The target is a ubiquitin-like protease family profile domain-containing protein from Physalacriaceae.

Target sequence: MLSNEYDIYVAQFGHPLLRGAKHWSIVVMTDPKKMTGIAYQISGGTETYEVKPPEGVDLLDTPTYMGRVKVGKVSSNMVYGDNGVVSLGFILTRTPVVLGNVHWNCQNWVAEGLKRLKDAHHSIDDDSLESLQRRLSSVERESRD

Starting binder: MKKLTKKEIKQLVEDFRKQLERQEGGDVSDKEVMAAIIFFAEMQGVPKADIKILAQQLSDYGQ

In silico complex, binder last:
Amino acid sequence: MLSNEYDIYVAQFGHPLLRGAKHWSIVVMTDPKKMTGIAYQISGGTETYEVKPPEGVDLLDTPTYMGRVKVGKVSSNMVYGDNGVVSLGFILTRTPVVLGNVHWNCQNWVAEGLKRLKDAHHSIDDDSLESLQRRLSSVERESRD
Amino acid sequence: MKKLTKKEIKQLVEDFRKQLERQEGGDVSDKEVMAAIIFFAEMQGVPKADIKILAQQLSDYGQ
């Protein structure tokens, strides 16, 4: 059976009245019509960051979702479990956090995760952290029509 | 983060309540809404002192 390809996004989350760096997650979009997929992210703050277990996400049902940019593609059999240490899920869940540095946050984690995926020969676009920040600054939340 | 006005607090609570109630398929408590707002602000790296101010404003709104 042929494997499907999923688009990979960086999705951002915020609220207009809450100031701070927007939260980012890497989303493997498994159902683009419903805008649902698998989210890879960290949680916590400067002293407590942890890599969350991968979890399902419904972007349109997430109140803080504020848009996304496409950053690559992955075959469904390369997401998790099929190819061990080179799978997308293995790489992202082993991407380290930095504690105790006020200039480091989830956006740095996402950039490092994407770099590790690219180094492992996943089809990842060539964005820097700054490029992702610029791209995400111009996106808006999708509306259903 | 500067102190929010009463109108801004109301908007914040209403935005989070609407989405949480849609996700849950029914009513959510004021405490659940406030916890979601605080959790999200912490994830955005809002300093602890500002979190305390926000939590107090949310508690005052709920009275």
């Amino acid at each position: 059976m042929l494997s499907n390809e999923y688009d990979i996004y960086v999705a951002q989350f915020g609220h207009p009245l809450l100031r701070g760096a927007k939260h980012w997650s890497i989303v493997v979009m498994t159902d683009p019509k419903k805008m649902t997929g698998i989210a890879y992210q960290i949680s916590g703050g400067t002293e407590t960051y942890e890599v969350k277990p991968p979890e399902g996400v419904d972007l349109l049902d997430t109140p803080t979702y504020m848009g996304r940019v496409k950053v690559g593609k992955v075959s469904s059999n390369m997401v998790y479990g099929d190819n061990g240490v080179v799978s997308l899920g293995f790489i992202l869940t082993r991407t380290p956090v930095v504690l105790g540095n006020v200039h480091w946050n989830c956006q740095n984690w996402v950039a490092e995760g994407l770099k590790r995926l690219k180094d492992a020969h996943h089809s990842i676009d060539d964005d820097s952290l700054e490029s992702l920040q610029r791209r995400l600054s111009s996106v808006e939340r999708e509306s259903r029509d | 983060m500067k102190k929010l006005t009463k109108k801004e607090i109301k908007q914040l609570v209403e935005d989070f309540r609407k989405q949480l109630e849609r996700q849950e398929g029914g009513d959510v408590s004021d405490k659940e809404v406030m916890a979601a707002i605080i959790f999200f602000a912490e994830m955005q790296g809002v300093p602890k002192a500002d979190i305390k101010i926000l939590a107090q404003q949310l508690s005052d709104y709920g009275q």

Every structure and binding outcome here is computed, and nothing has been measured.

Predicted binding verdict for F16W+Q44R+L54Y in the binder: worsened relative to the reference, meaning the best design so far, here the starting one. These swaps put a larger side chain in each of the three helices. Neither design docks reliably, so contacts cannot explain the drop.

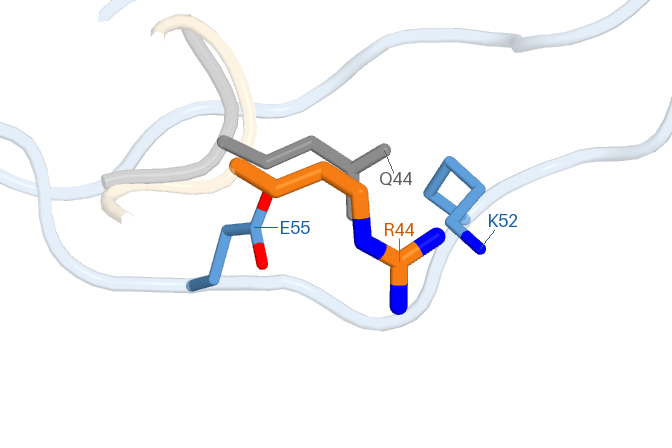
Q44R near target K52 and E55, with the old binder laid onto the new pose (old side chain gray, new one orange, target residues blue). Throughout, dashed lines are the polar contacts of just the one model drawn; the text goes by what most predictions agree on, which may be fewer bonds.

Next to the reference, the L12F+F16V+Q19M mutant is predicted to bind worse. Within helix 1, it moves an aromatic ring from position 16 to 12 and trades an amide for a nonpolar side chain. Again there is no trustworthy binding mode to interpret.

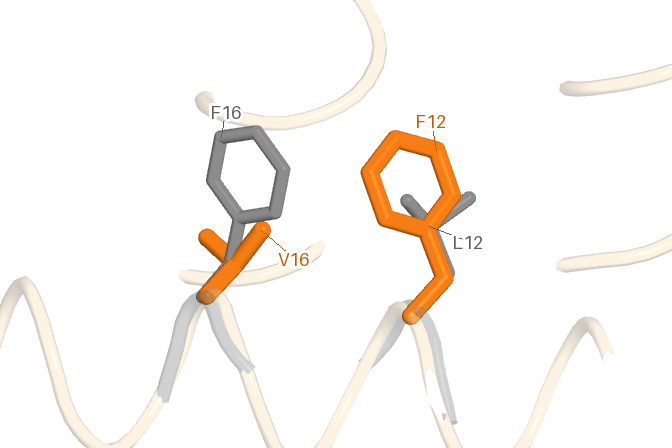
L12F+F16V, with the old binder laid onto the new pose and no target residue close enough to draw.

If K2F+E8K is tested, it is expected to come out behind the reference. A loop lysine becomes aromatic and a charge on helix 1 is reversed, while the binder's placement stays uncertain.

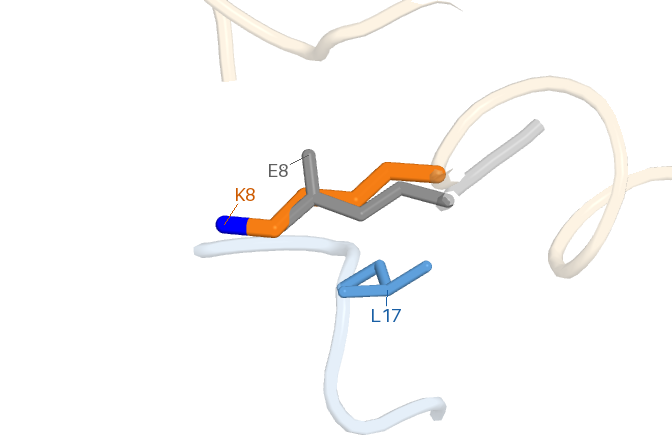
E8K beside target L17.

Should L12W+F40D be made, recognition of the target is predicted to deteriorate. Helix 1 gains a bulky indole and helix 2 trades a ring for a carboxylate. Either could disturb hydrophobic packing, but without a dependable complex that is a guess.

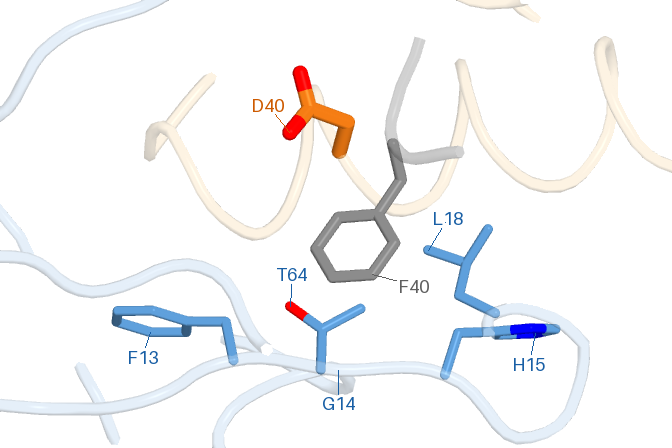
F40D with target F13, G14, H15, L18 and T64.

The computed verdict on Q19G+V46Y+D50E is improved binding, and this mutant becomes the reference. The binder now has a credible position on the target. Its loop residue Y46 lies against target L18 and G20 and hydrogen bonds to the backbone of R19 and G20. Binder G19 only grazes target P63, and E50 in helix 3 makes no lasting contact. Tyrosine plausibly suits this target loop because it offers both a ring and a hydroxyl, which valine lacks, though its effect is not isolated.

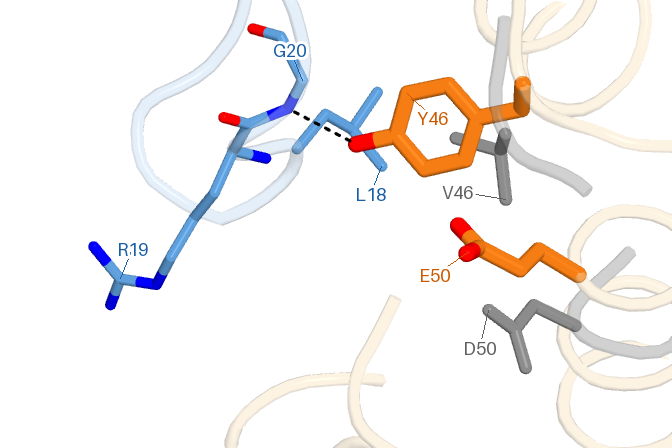
V46Y+D50E with target L18, R19 and G20.

Compared with the new reference, D15Y+F16T is modelled to bind far worse. Binder D15 hydrogen bonds to target H15 and rests against it, while F16 contacts target H15, L18 and T64. The mutant no longer docks convincingly. Losing a compact hydrogen-bond acceptor and a broad hydrophobic face together may leave helix 1 poorly anchored.

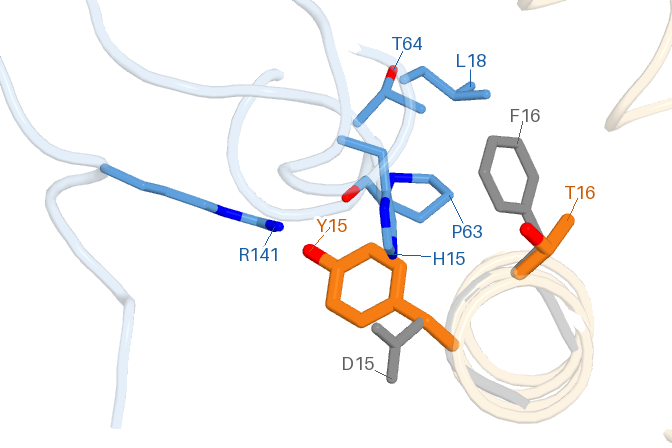
D15Y+F16T laid onto the earlier design's pose, with target H15, L18, P63, T64 and R141.

Put to the test, R22L+E42N is predicted to trail the reference. Binder R22 forms a salt bridge with target D61 but also sits near the like-charged target R141, and binder E42 just brushes target G44 and G45. With both charges gone, placement becomes unreliable. Perhaps the salt bridge is worth more than the repulsion costs, although E42N could also be responsible.

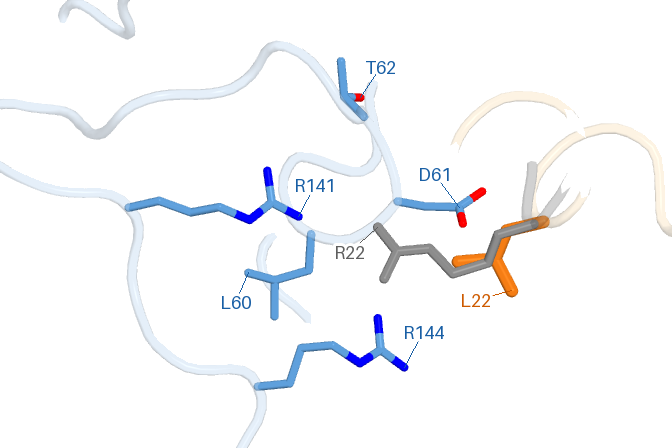
R22L with target L60, D61, T62, R141 and R144.

With E8F+M43I+Y46Q, modelled recognition deteriorates sharply. In the reference, binder E8 leans on target L17, M43 meets target H23, and Y46 holds the target's L18 to G20 stretch. The mutant has no well-defined binding mode. Glutamine can hydrogen bond but lacks tyrosine's ring, and branched isoleucine lacks methionine's reach, so there are several possible causes.

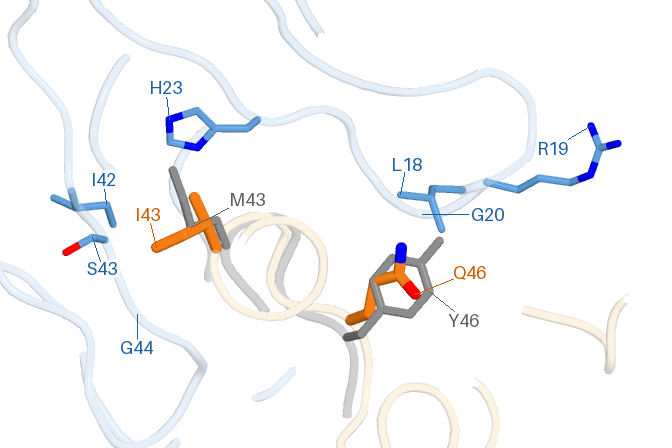
M43I+Y46Q laid onto the earlier design's pose, with target residues including L18, R19, G20 and H23.

Predicted verdict for Q44E+Y46F: binding is much worsened. Binder Q44 hydrogen bonds to the backbone of target G20 and A21 and touches A21, next to where Y46 bonds to the target backbone. The mutant cannot be placed with any certainty. Both swaps roughly preserve shape while removing a side-chain hydrogen-bond donor, which suggests this loop needs polar partners as well as a good fit. The new negative charge may also hurt.

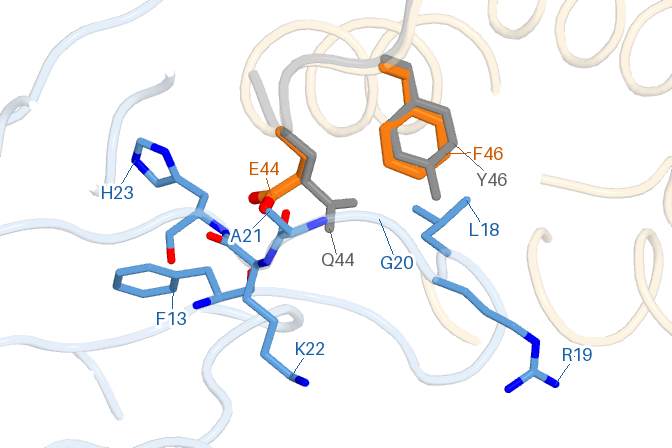
Q44E+Y46F laid onto the earlier design's pose, with target F13 and L18 through H23.

Against the reference, E8Y+L20I is expected to bind far worse. Binder E8 contacts target L17, and L20 skims target P63. Tyrosine beside a leucine sounds reasonable and isoleucine is a conservative replacement, yet reliable docking is lost. These modest contacts do not explain so large a drop.

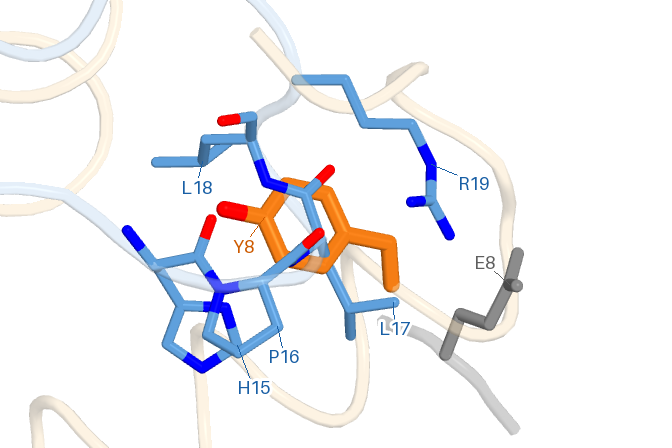
E8Y laid onto the earlier design's pose, with target H15 through R19.

If F40M+P47S is tested, it is expected to come out far ahead of the reference, so both swaps carry forward. Binder F40 sits against target F13, G14, H23 and T64, whereas M40 keeps F13, G14 and T64 and exchanges H23 for L18. Loop position 47 has no persistent contact as either proline or serine.

Elsewhere, binder L12 picks up target L17, A41 picks up target L18, and Q44 picks up target G14. In return, Q44 loses its bond to the target's A21 backbone and Y46 lets go of target G20. Flexible methionine may let helix 2 settle into this largely nonpolar patch, but removing the proline could also help by freeing the loop.

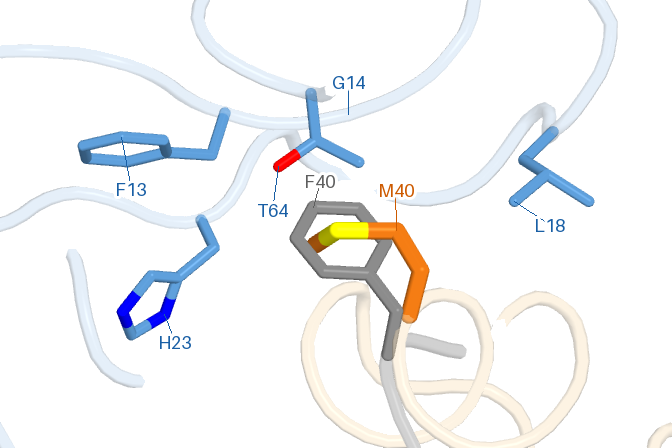
F40M with target F13, G14, L18, H23 and T64.

Should E8K+L12M+D15A be made, computed recognition will deteriorate severely. Binder E8 touches target L17, L12 nestles among target H15, L17 and L18, and D15 hydrogen bonds to target H15. An alanine side chain cannot make that bond, which may be part of why the mutant finds no dependable position.

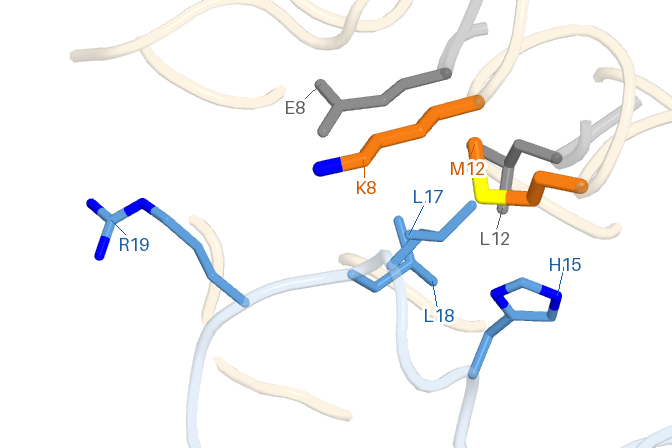
L12M+E8K with target H15, L17, L18 and R19.

The modelled verdict on E8R+I37P is greatly worsened binding. Locally little changes, as binder position 8 still contacts target L17 and position 37 still grazes target L18. However, binder Q44 loses its contact with target G14 and its bond to the H15 backbone, even as Y46 regains a bond to the target's G20 backbone. Proline breaks helical hydrogen bonding, so a distorted helix 2 is a plausible cause, though E8R cannot be cleared.

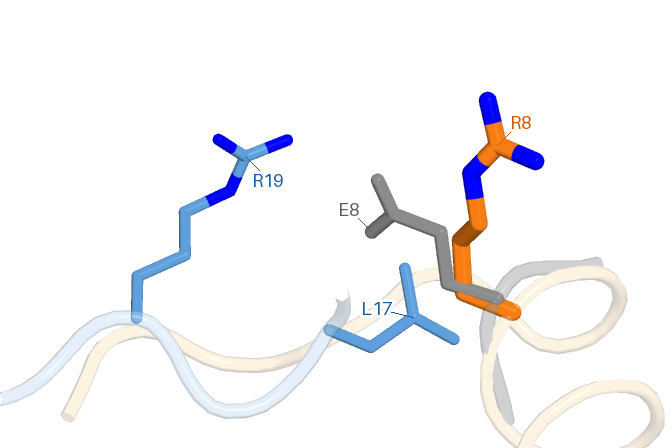
E8R with target L17 and R19.

Next to the reference, D15E+F16M+M40D is predicted to bind far worse. It lengthens the acid that bonds to target H15, removes the ring lying on target H15 and T64, and puts a charge where M40 meets target F13, G14, L18 and T64. No credible complex results. Burying a carboxylate there is probably costly, in line with the earlier F40D mutant, but neither tests aspartate alone.

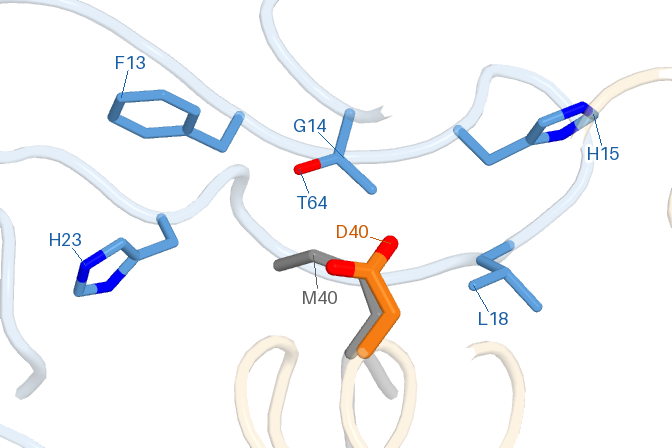
M40D with target F13, G14, H15, L18, H23 and T64.

In a test, F39E+I51R is expected to finish ahead of the reference, and it takes over that role. Neither binder position keeps in contact with the target before or after. Elsewhere, binder L12 loses target L17, M43 loses target S43, and Q44 loses its bond to the target's G20 backbone, so contacts do not explain the gain. The charged side chains might favor the binder's own fold, but that is speculation.

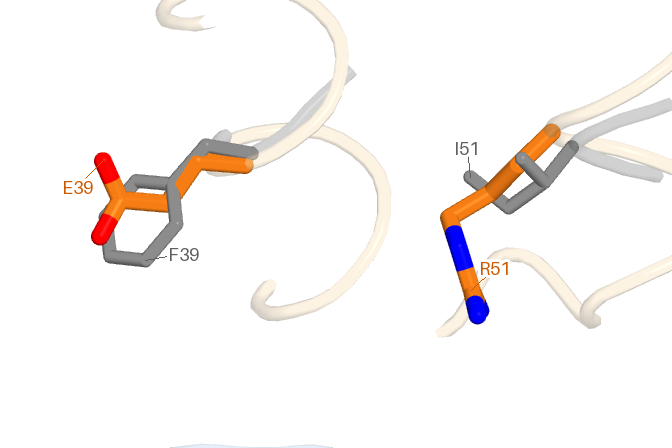
F39E+I51R, with no target residue close enough to draw.

Make L4M+L12M, and recognition is predicted to deteriorate. Binder loop position 4 only brushes target L17 either way, while M12 keeps leucine's contacts with target H15 and L18 and adds L17. Touching more residues is evidently not enough, and the contacts leave this loss unexplained.

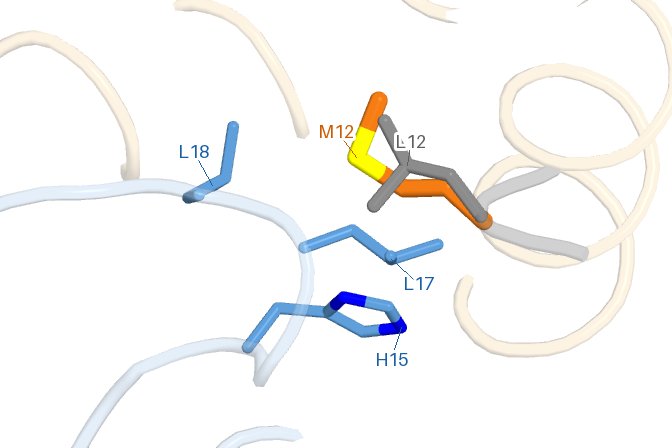
L12M with target H15, L17 and L18.

Computed binding verdict for D15T+E42T: worsened. Binder T15 preserves both the packing and the hydrogen bond with target H15, while T42 keeps target G44 but loses G45. Shorter reach at 42, the lost charges or threonine's weak preference for helices could each contribute.

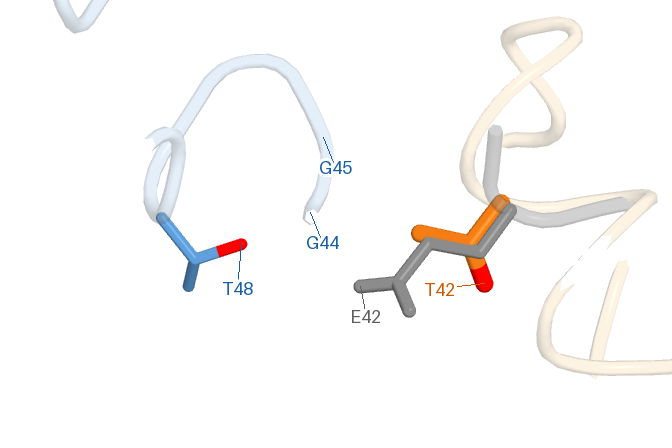
E42T with target G44, G45 and T48.

The best design overall carries Q19G+F39E+F40M+V46Y+P47S+D50E+I51R. It is predicted to bind far better than the start, with a confidently modelled interface.

Final binder: MKKLTKKEIKQLVEDFRKGLERQEGGDVSDKEVMAAIIEMAEMQGYSKAERKILAQQLSDYGQ

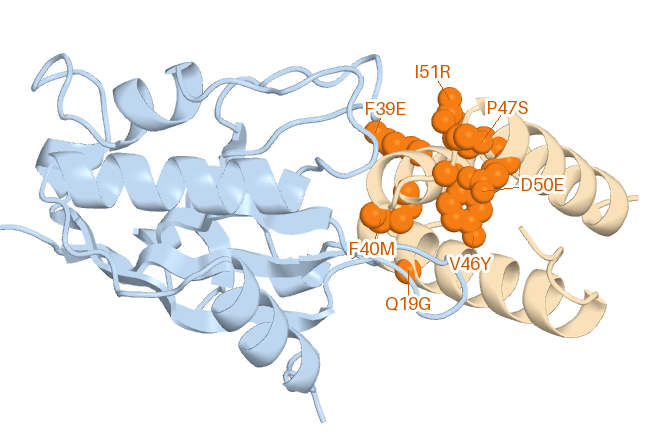
The whole final complex, with the target pale blue, the binder pale orange and side chains that differ from the start as orange spheres.

The predictions favor a binder that covers the target's F13 to R19 stretch with nonpolar side chains while hydrogen bonding to its backbone. On helix 2, that means a flexible hydrophobe like M40 against target F13, G14, L18 and T64, a small A41 beside target L18, and a neutral amide, Q44, bonding to the backbone of target H15 and L18. In the following loop, Y46 supplies a hydroxyl-bearing ring, contacting target L18 and R19 and bonding to the R19 backbone. The long side chains of binder E42 and M43 reach the target's G44/G45 pair and H23, respectively.

On helix 1, the favored arrangement keeps hydrophobic L12 and aromatic F16 around target H15, with D15 as its short polar partner. Binder E8 and Q11 lie against target L17, and Q23 bonds to the target's D61 backbone. Because the swaps all come in groups, the warnings are inferences, but the predictions argue against aspartate at 40, proline within helix 2, removing the hydrogen-bond donors at 44 and 46, and replacing binder E8, L12, D15 or F16.